# Binding the oily face of a signal peptidase

How does a small protein hold a surface rich in phenylalanine, leucine and isoleucine, yet threaded with polar backbone? Oily side chains favor burial, while backbone groups need hydrogen-bond partners. This is the problem that signal peptidase I from Candidatus Roizmanbacteria poses for a 71-residue minibinder with one short strand and three helices.

Target: MLGFISAFIIASSSMRPSLFKGDVVFTCPTRYVKSGDIITFKRQDTIVTHRALETARTIITKGDANGTPDQVHISKQDVIGKVCFVLPFGRMFHIFFTSA

Starting binder: DPPGLVARPLPPAPERAARRIARVVMALRRLGVSEDEIRDAMVAAYRAGGDFLANTRRYLEELYRRYLAQQ

This is the structural model for those sequences.
Amino acid sequence: MLGFISAFIIASSSMRPSLFKGDVVFTCPTRYVKSGDIITFKRQDTIVTHRALETARTIITKGDANGTPDQVHISKQDVIGKVCFVLPFGRMFHIFFTSA
Amino acid sequence: DPPGLVARPLPPAPERAARRIARVVMALRRLGVSEDEIRDAMVAAYRAGGDFLANTRRYLEELYRRYLAQQ
Repeated sequence: MLGFISAFIIASSSMRPSLFKGDVVFTCPTRYVKSGDIITFKRQDTIVTHRALETARTIITKGDANGTPDQVHISKQDVIGKVCFVLPFGRMFHIFFTSA
Repeated sequence: DPPGLVARPLPPAPERAARRIARVVMALRRLGVSEDEIRDAMVAAYRAGGDFLANTRRYLEELYRRYLAQQ
């Protein structure tokens, strides 16, 4: 099941509280991105993990912690996959250090 | 942070370790092990010090074996 799934470490806080820096996400291939999916996609020379808000000819994305949607829309070709599994290593550190 | 969430591909060795951990977590969930118990095992692995990924795998595999023994 996980043999072809790509794994990424989250390097920013823009998806809090859904994803924390240091979380590891696994992405599954998807033919169709649905509104509400968390997706990992290419944007220029970076890899981004944000929530899909609208999915038509282009995909409008937003970080859950951001006040506004991403200004640059992406196409289906930019999508690496849908986040289908999360190891909460970053969230675990957040709880551990902030509760102490 | 920039408007996008920056993510990085895992290097091969950490990726293999993370995949093994993910498989054990999925197996634990299929046995009905609670998210709290899974989290507590990972916290214990962190507190043990040393190789976090190896310790996480080991602690979760031990939890899995304990639950199998109760089947």

Every structure here, and every verdict on binding, comes from computation rather than measurement. Each mutant is built on the current lead, the best design so far, and compared with it. Replacements always name binder residues.

## 1. Position 8

What happens to predicted affinity with R8Q, in the binder's strand?

Result: It holds steady, and the lead stands. Glutamine loses arginine's packing against target I9 but keeps the backbone hydrogen bond to it, suggesting that backbone matters more here.

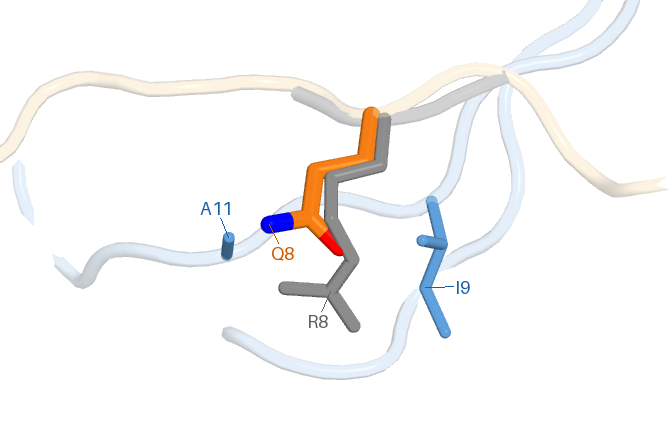
R8Q beside target I9 and A11, with the old side chain gray, the new orange and target residues blue. Only one of the repeated predictions is pictured each time, with dashes for its possible hydrogen bonds; only those that persist from model to model count as bonds in the text.

## 2. Positions 23 and 26

Will R23V and M26W, in helix 1, strengthen modelled binding?

Result: No, it stays similar, and neither is kept. Position 23 has no steady contact either way. Tryptophan retains methionine's contact with target F85 but loses target L2.

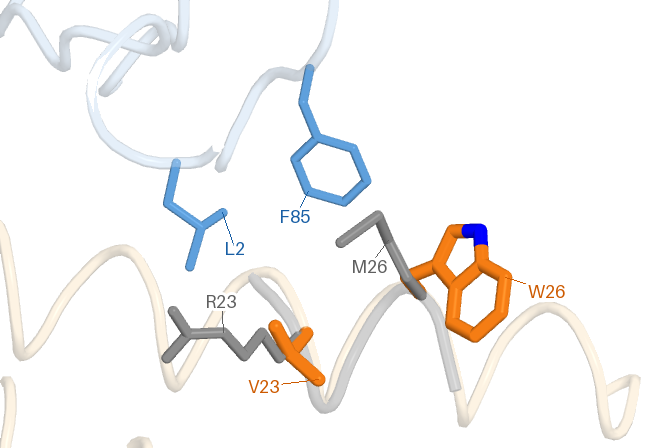
R23V and M26W with target L2 and F85.

## 3. Position 22

Does A22F, in helix 1, damage the interface?

Result: Yes, predicted binding suffers greatly, so alanine stays. Both side chains meet target F26 and F85, and the ring adds target I5, C28 and C84. However, binder L10 loses its backbone bond to target A7, and binder I21 leaves target F89. The bulk probably pushes neighbors out of place.

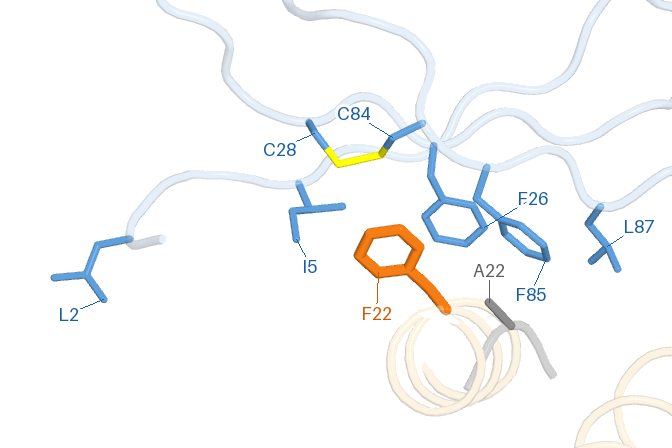
A22F among target I5, F26, C28, C84 and F85.

## 4. Position 43

Any binding penalty from V43E, in helix 2?

Result: None; it brings a predicted bonus and becomes the current lead. Valine packs against target M92, whereas glutamate only grazes M92 and F93. Binder R39 takes over from binder F52 against M92, but these shifts do not clearly explain the gain.

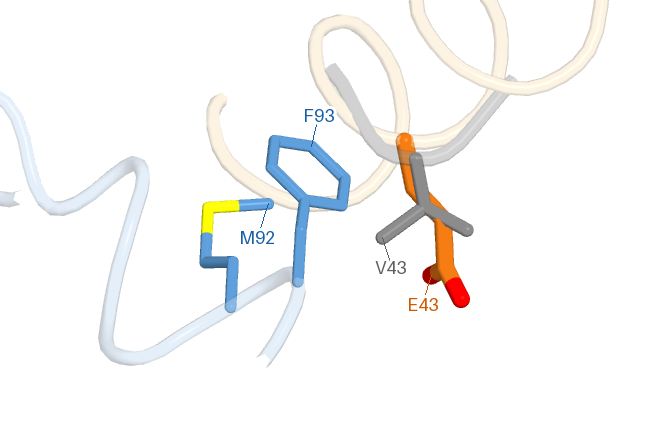
V43E near target M92 and F93.

## 5. Position 21

How does computed affinity respond to I21D, in helix 1?

Result: It falls sharply, and the mutant is dropped. Aspartate still touches target L87, as isoleucine does, but setting a charge against an oily side chain probably costs hydration with little in return.

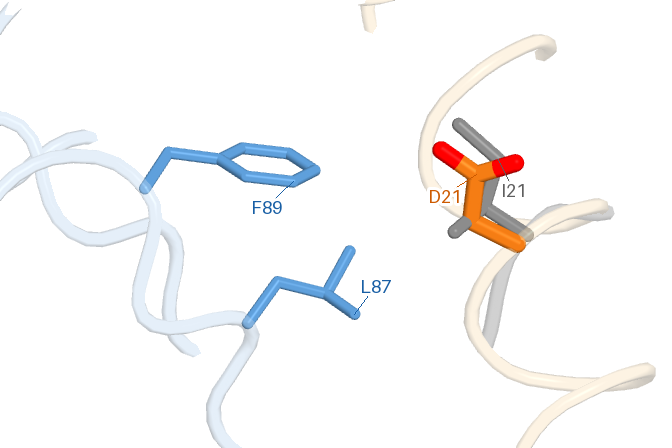
I21D with target L87 and F89.

## 6. Position 53

Will L53H, in helix 3, let the binder engage more strongly?

Result: No, much less strongly in the model, so leucine remains. Histidine preserves the contact with target F89, yet its polar ring is probably a poorer partner for phenylalanine. Binder F52 also loses target F93.

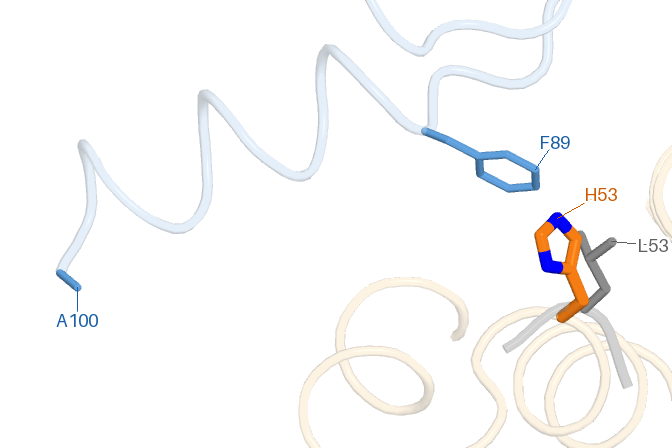
L53H with target F89 and A100.

## 7. Position 29

Does R29Q, in helix 1, harm the interface?

Result: No, binding is predicted to hold, and the lead is unchanged. Both side chains merely brush target F85, so the positive charge seems dispensable.

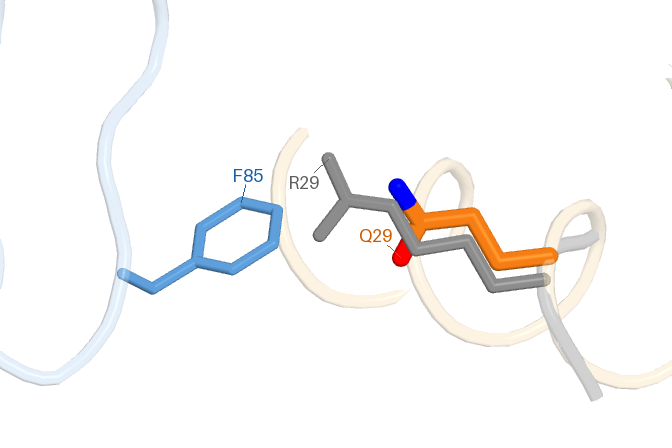
R29Q beside target F85.

## 8. Position 46

Is there a cost to Y46L, in helix 2?

Result: None is predicted, nor any bonus, so tyrosine stays. It lies against target F93 and I95, while leucine meets M92, F93 and F96. This greasy patch apparently does not demand a ring.

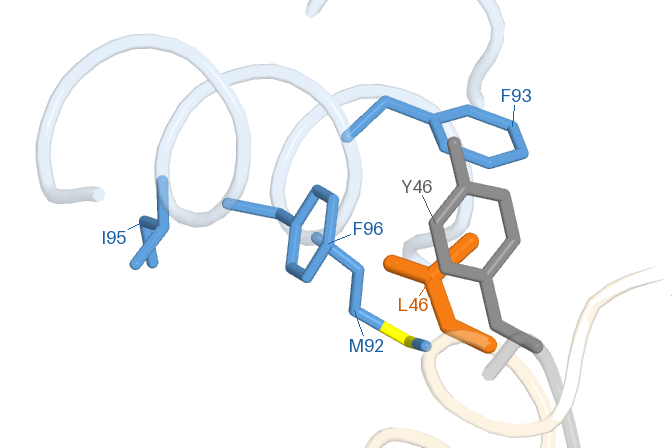
Y46L with target M92, F93, I95 and F96.

## 9. Positions 7 and 10

What happens with A7S in the strand and L10P just beyond it?

Result: Predicted affinity falls, and both are discarded. Serine keeps the backbone bond to target I47 and adds a hydrogen bond to T49, but loses target F8. Proline, lacking an amide hydrogen, gives up leucine's backbone bond to target A7, along with packing on target V24. Either replacement could be responsible.

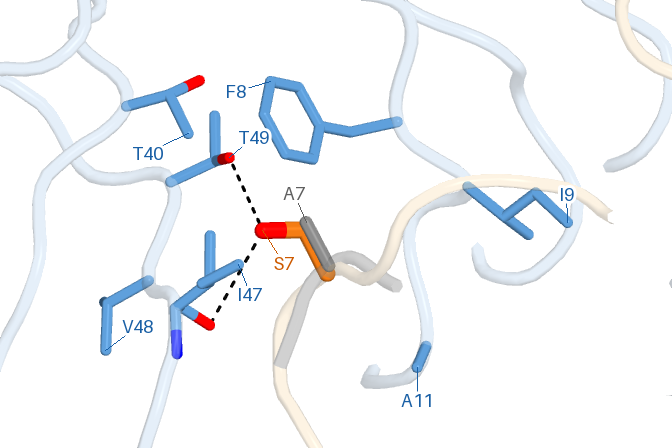
A7S near target F8, I47 and T49.

## 10. Positions 39 and 42

Will R39F and M42Y, in helix 2, tighten the grip?

Result: No, modelled binding is about as strong, and the lead stands. Phenylalanine adds target I95 to the existing M92 contact, and tyrosine adds target F89 to P88 and M92. More contact need not mean more affinity.

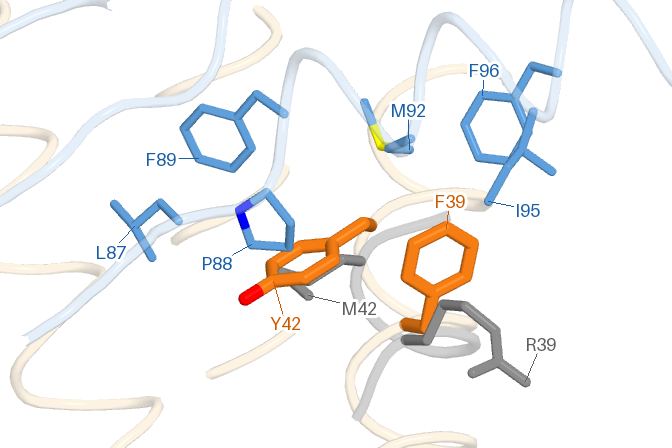
R39F and M42Y with target P88, F89, M92 and I95.

## 11. Position 52

Does F52W, in helix 3, damage the interface?

Result: Yes, computed binding suffers, so phenylalanine stays. It touches target F89 and F93, whereas tryptophan keeps only F89. The larger ring may fit this spot less well.

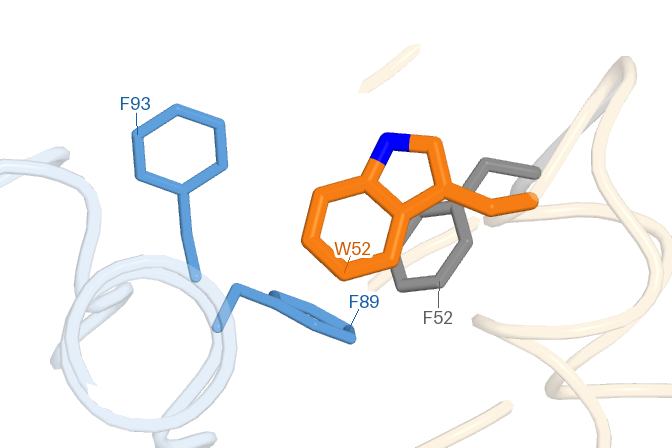
F52W with target F89 and F93.

## 12. Positions 43 and 53

Any penalty from E43R in helix 2 with L53D in helix 3?

Result: Yes, a predicted penalty, and neither is kept. Arginine packs against target M92, which glutamate only skims, while aspartate loses leucine's hold on target F89. That loss fits the L53H result, though the charge reversal may contribute.

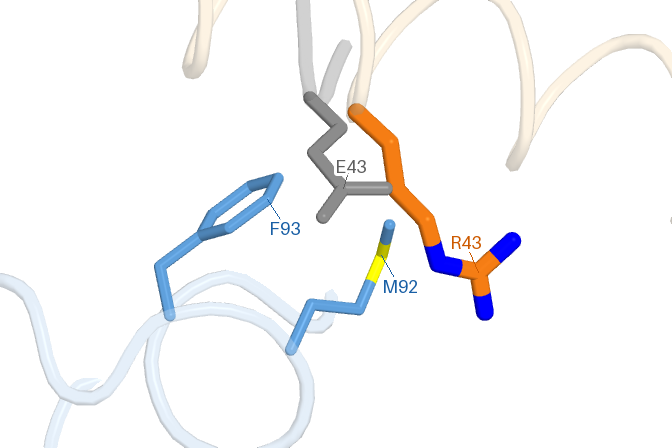
E43R near target M92 and F93.

## 13. Positions 6 and 23

What happens to affinity with V6E, in the opening loop, and R23E, in helix 1?

Result: It is predicted to rise, making this mutant the current lead. Position 6 keeps its backbone bond to target A11, and position 23 grazes target L2 as before. The contacts explain little, and neither glutamate can be credited alone.

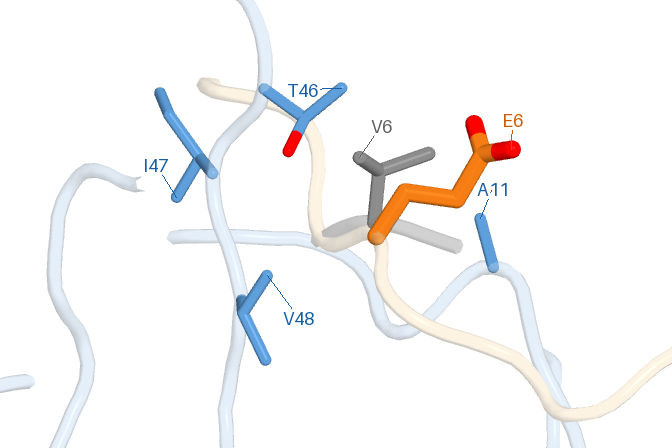
V6E with target A11, T46, I47 and V48.

## 14. Positions 4 and 46

Will G4P, in the opening loop, and Y46V, in helix 2, strengthen binding?

Result: No, it weakens in the model, and both are dropped. Proline loses glycine's backbone bonds to target S12 and S14. Valine keeps target F93 but no longer reaches I95. The two effects cannot be separated.

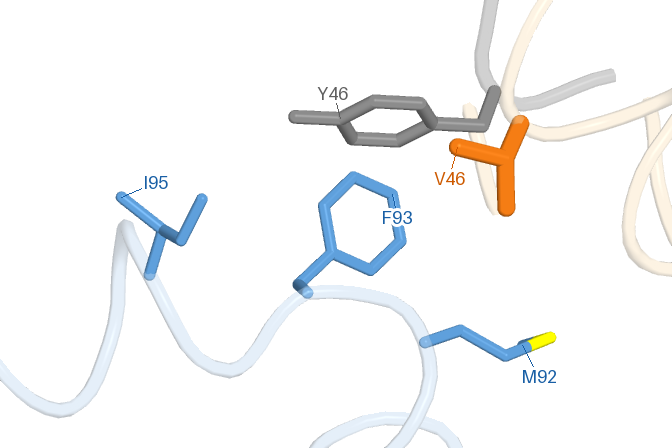
Y46V with target M92, F93 and I95.

## 15. Position 11

Does P11E, in the loop before helix 1, hurt the interface?

Result: No, predicted binding holds, and the lead stands. Glutamate keeps proline's contact with target S99 and adds A100, without evident benefit.

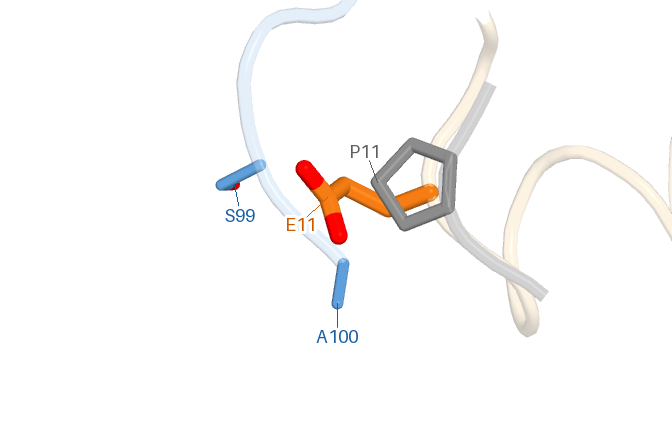
P11E beside target S99 and A100.

## 16. Positions 5 and 21

Any penalty from L5A, in the opening loop, with I21L, in helix 1?

Result: Yes, a large predicted one, so neither is kept. Position 5 only brushes the region around target I47 and V48, before and after. Leucine 21 meets target L87 and F89, as isoleucine does. Side-chain shape may matter, but the contacts do not reveal the cause.

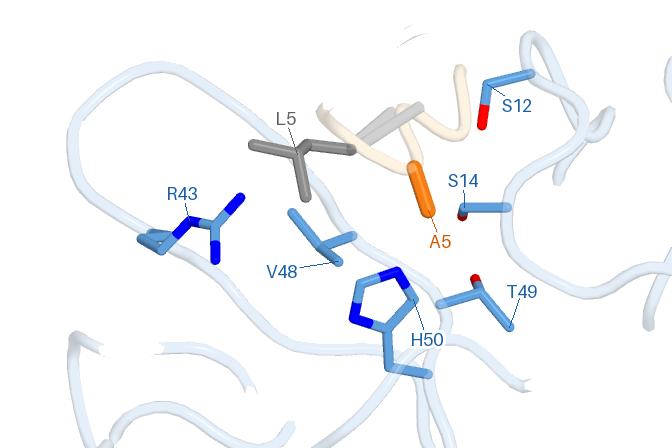
L5A near target S12, S14, V48, T49 and H50.

## 17. Positions 4 and 5

What happens with G4S and L5F, both in the opening loop?

Result: Computed affinity holds steady, leaving the lead in place. Phenylalanine trades leucine's light contacts for a graze of target I47 alone. Serine loses the bonds to target S12 and S14, so their loss alone probably does not explain mutant 14.

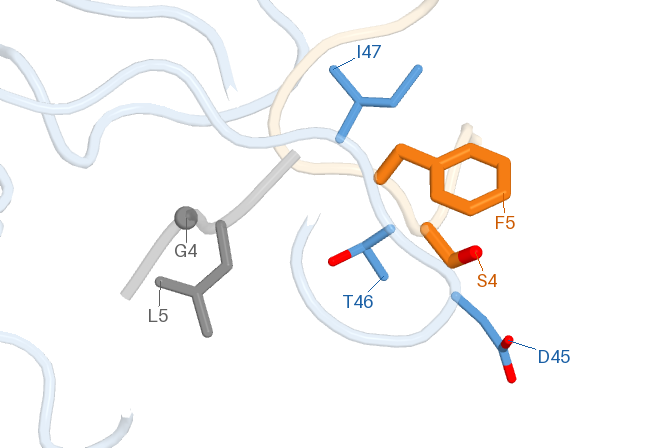
G4S and L5F near target D45, T46 and I47, with the old binder laid onto the new pose.

## 18. Positions 11 and 14

Will P11E, with P14A at the start of helix 1, strengthen engagement?

Result: Yes, in the prediction, and this becomes the current lead. Alanine meets target S99 and A100, where proline has no steady contact. Binder E11 gains a backbone bond to target T98, although binder L10 loses its bond to target A7. Since P11E alone is neutral, P14A appears to matter, by itself or in partnership.

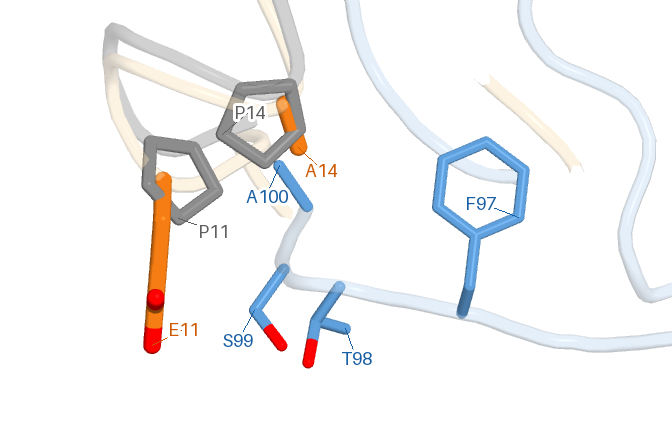
P11E and P14A with target F97, T98, S99 and A100.

## 19. Position 14

Does A14I, in helix 1, damage the interface?

Result: No, binding is expected to hold, and alanine stays. Isoleucine exchanges target S99 and A100 for F97, and binder E11 loses its bond to target T98. No single arrangement along this tail seems essential.

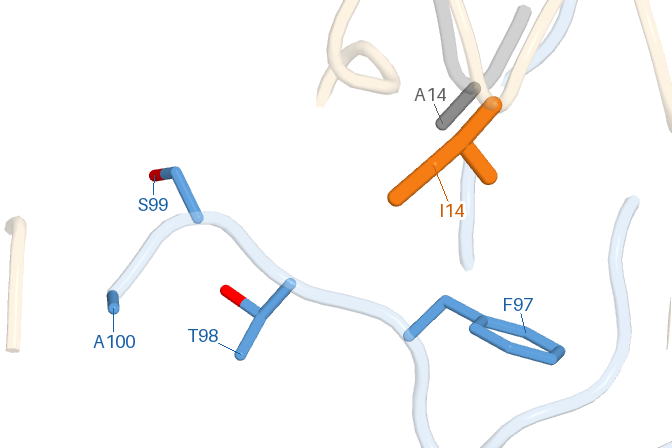
A14I with target F97, T98, S99 and A100.

## What the target wants

The best design is mutant 18, carrying V6E, P11E, P14A, R23E and V43E. It is predicted to bind far better than the start, with a confidently modelled interface.

Final binder: DPPGLEARPLEPAAERAARRIAEVVMALRRLGVSEDEIRDAMEAAYRAGGDFLANTRRYLEELYRRYLAQQ

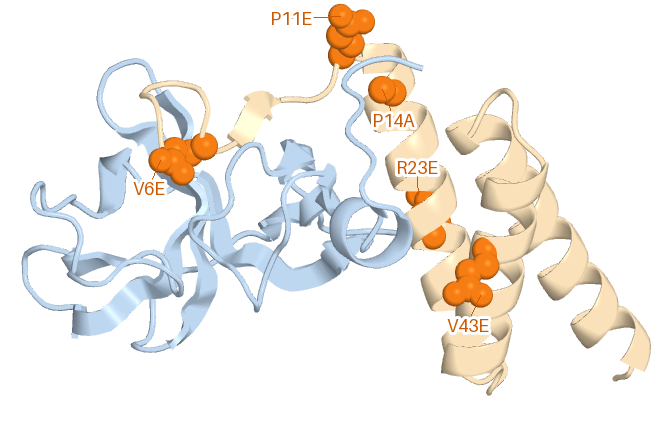
The final complex, target pale blue and binder pale orange, with side chains that differ from the start as orange spheres.

The predictions favor backbone pairing beside a hydrophobic core. Binder positions 6, 7 and 8 pair with target A11, I47 and I9, and position 8 does not need arginine. In the core, they favor small alanine at binder position 22 against target F26 and F85, isoleucine at 21 against L87 and F89, and phenylalanine at 52 and leucine at 53 against F89. Position 46 accepts tyrosine or leucine beside target F93.

At the margins, the predictions favor glutamate at binder position 43, glutamates at 6 and 23 as a pair, and alanine or isoleucine at 14 alongside E11. They argue against charge at 21, polar side chains at 53, and extra bulk at 22 or 52. Prolines at 4 and 10 and the L5A and I21L pair also deserve caution, though none of these replacements is tested alone.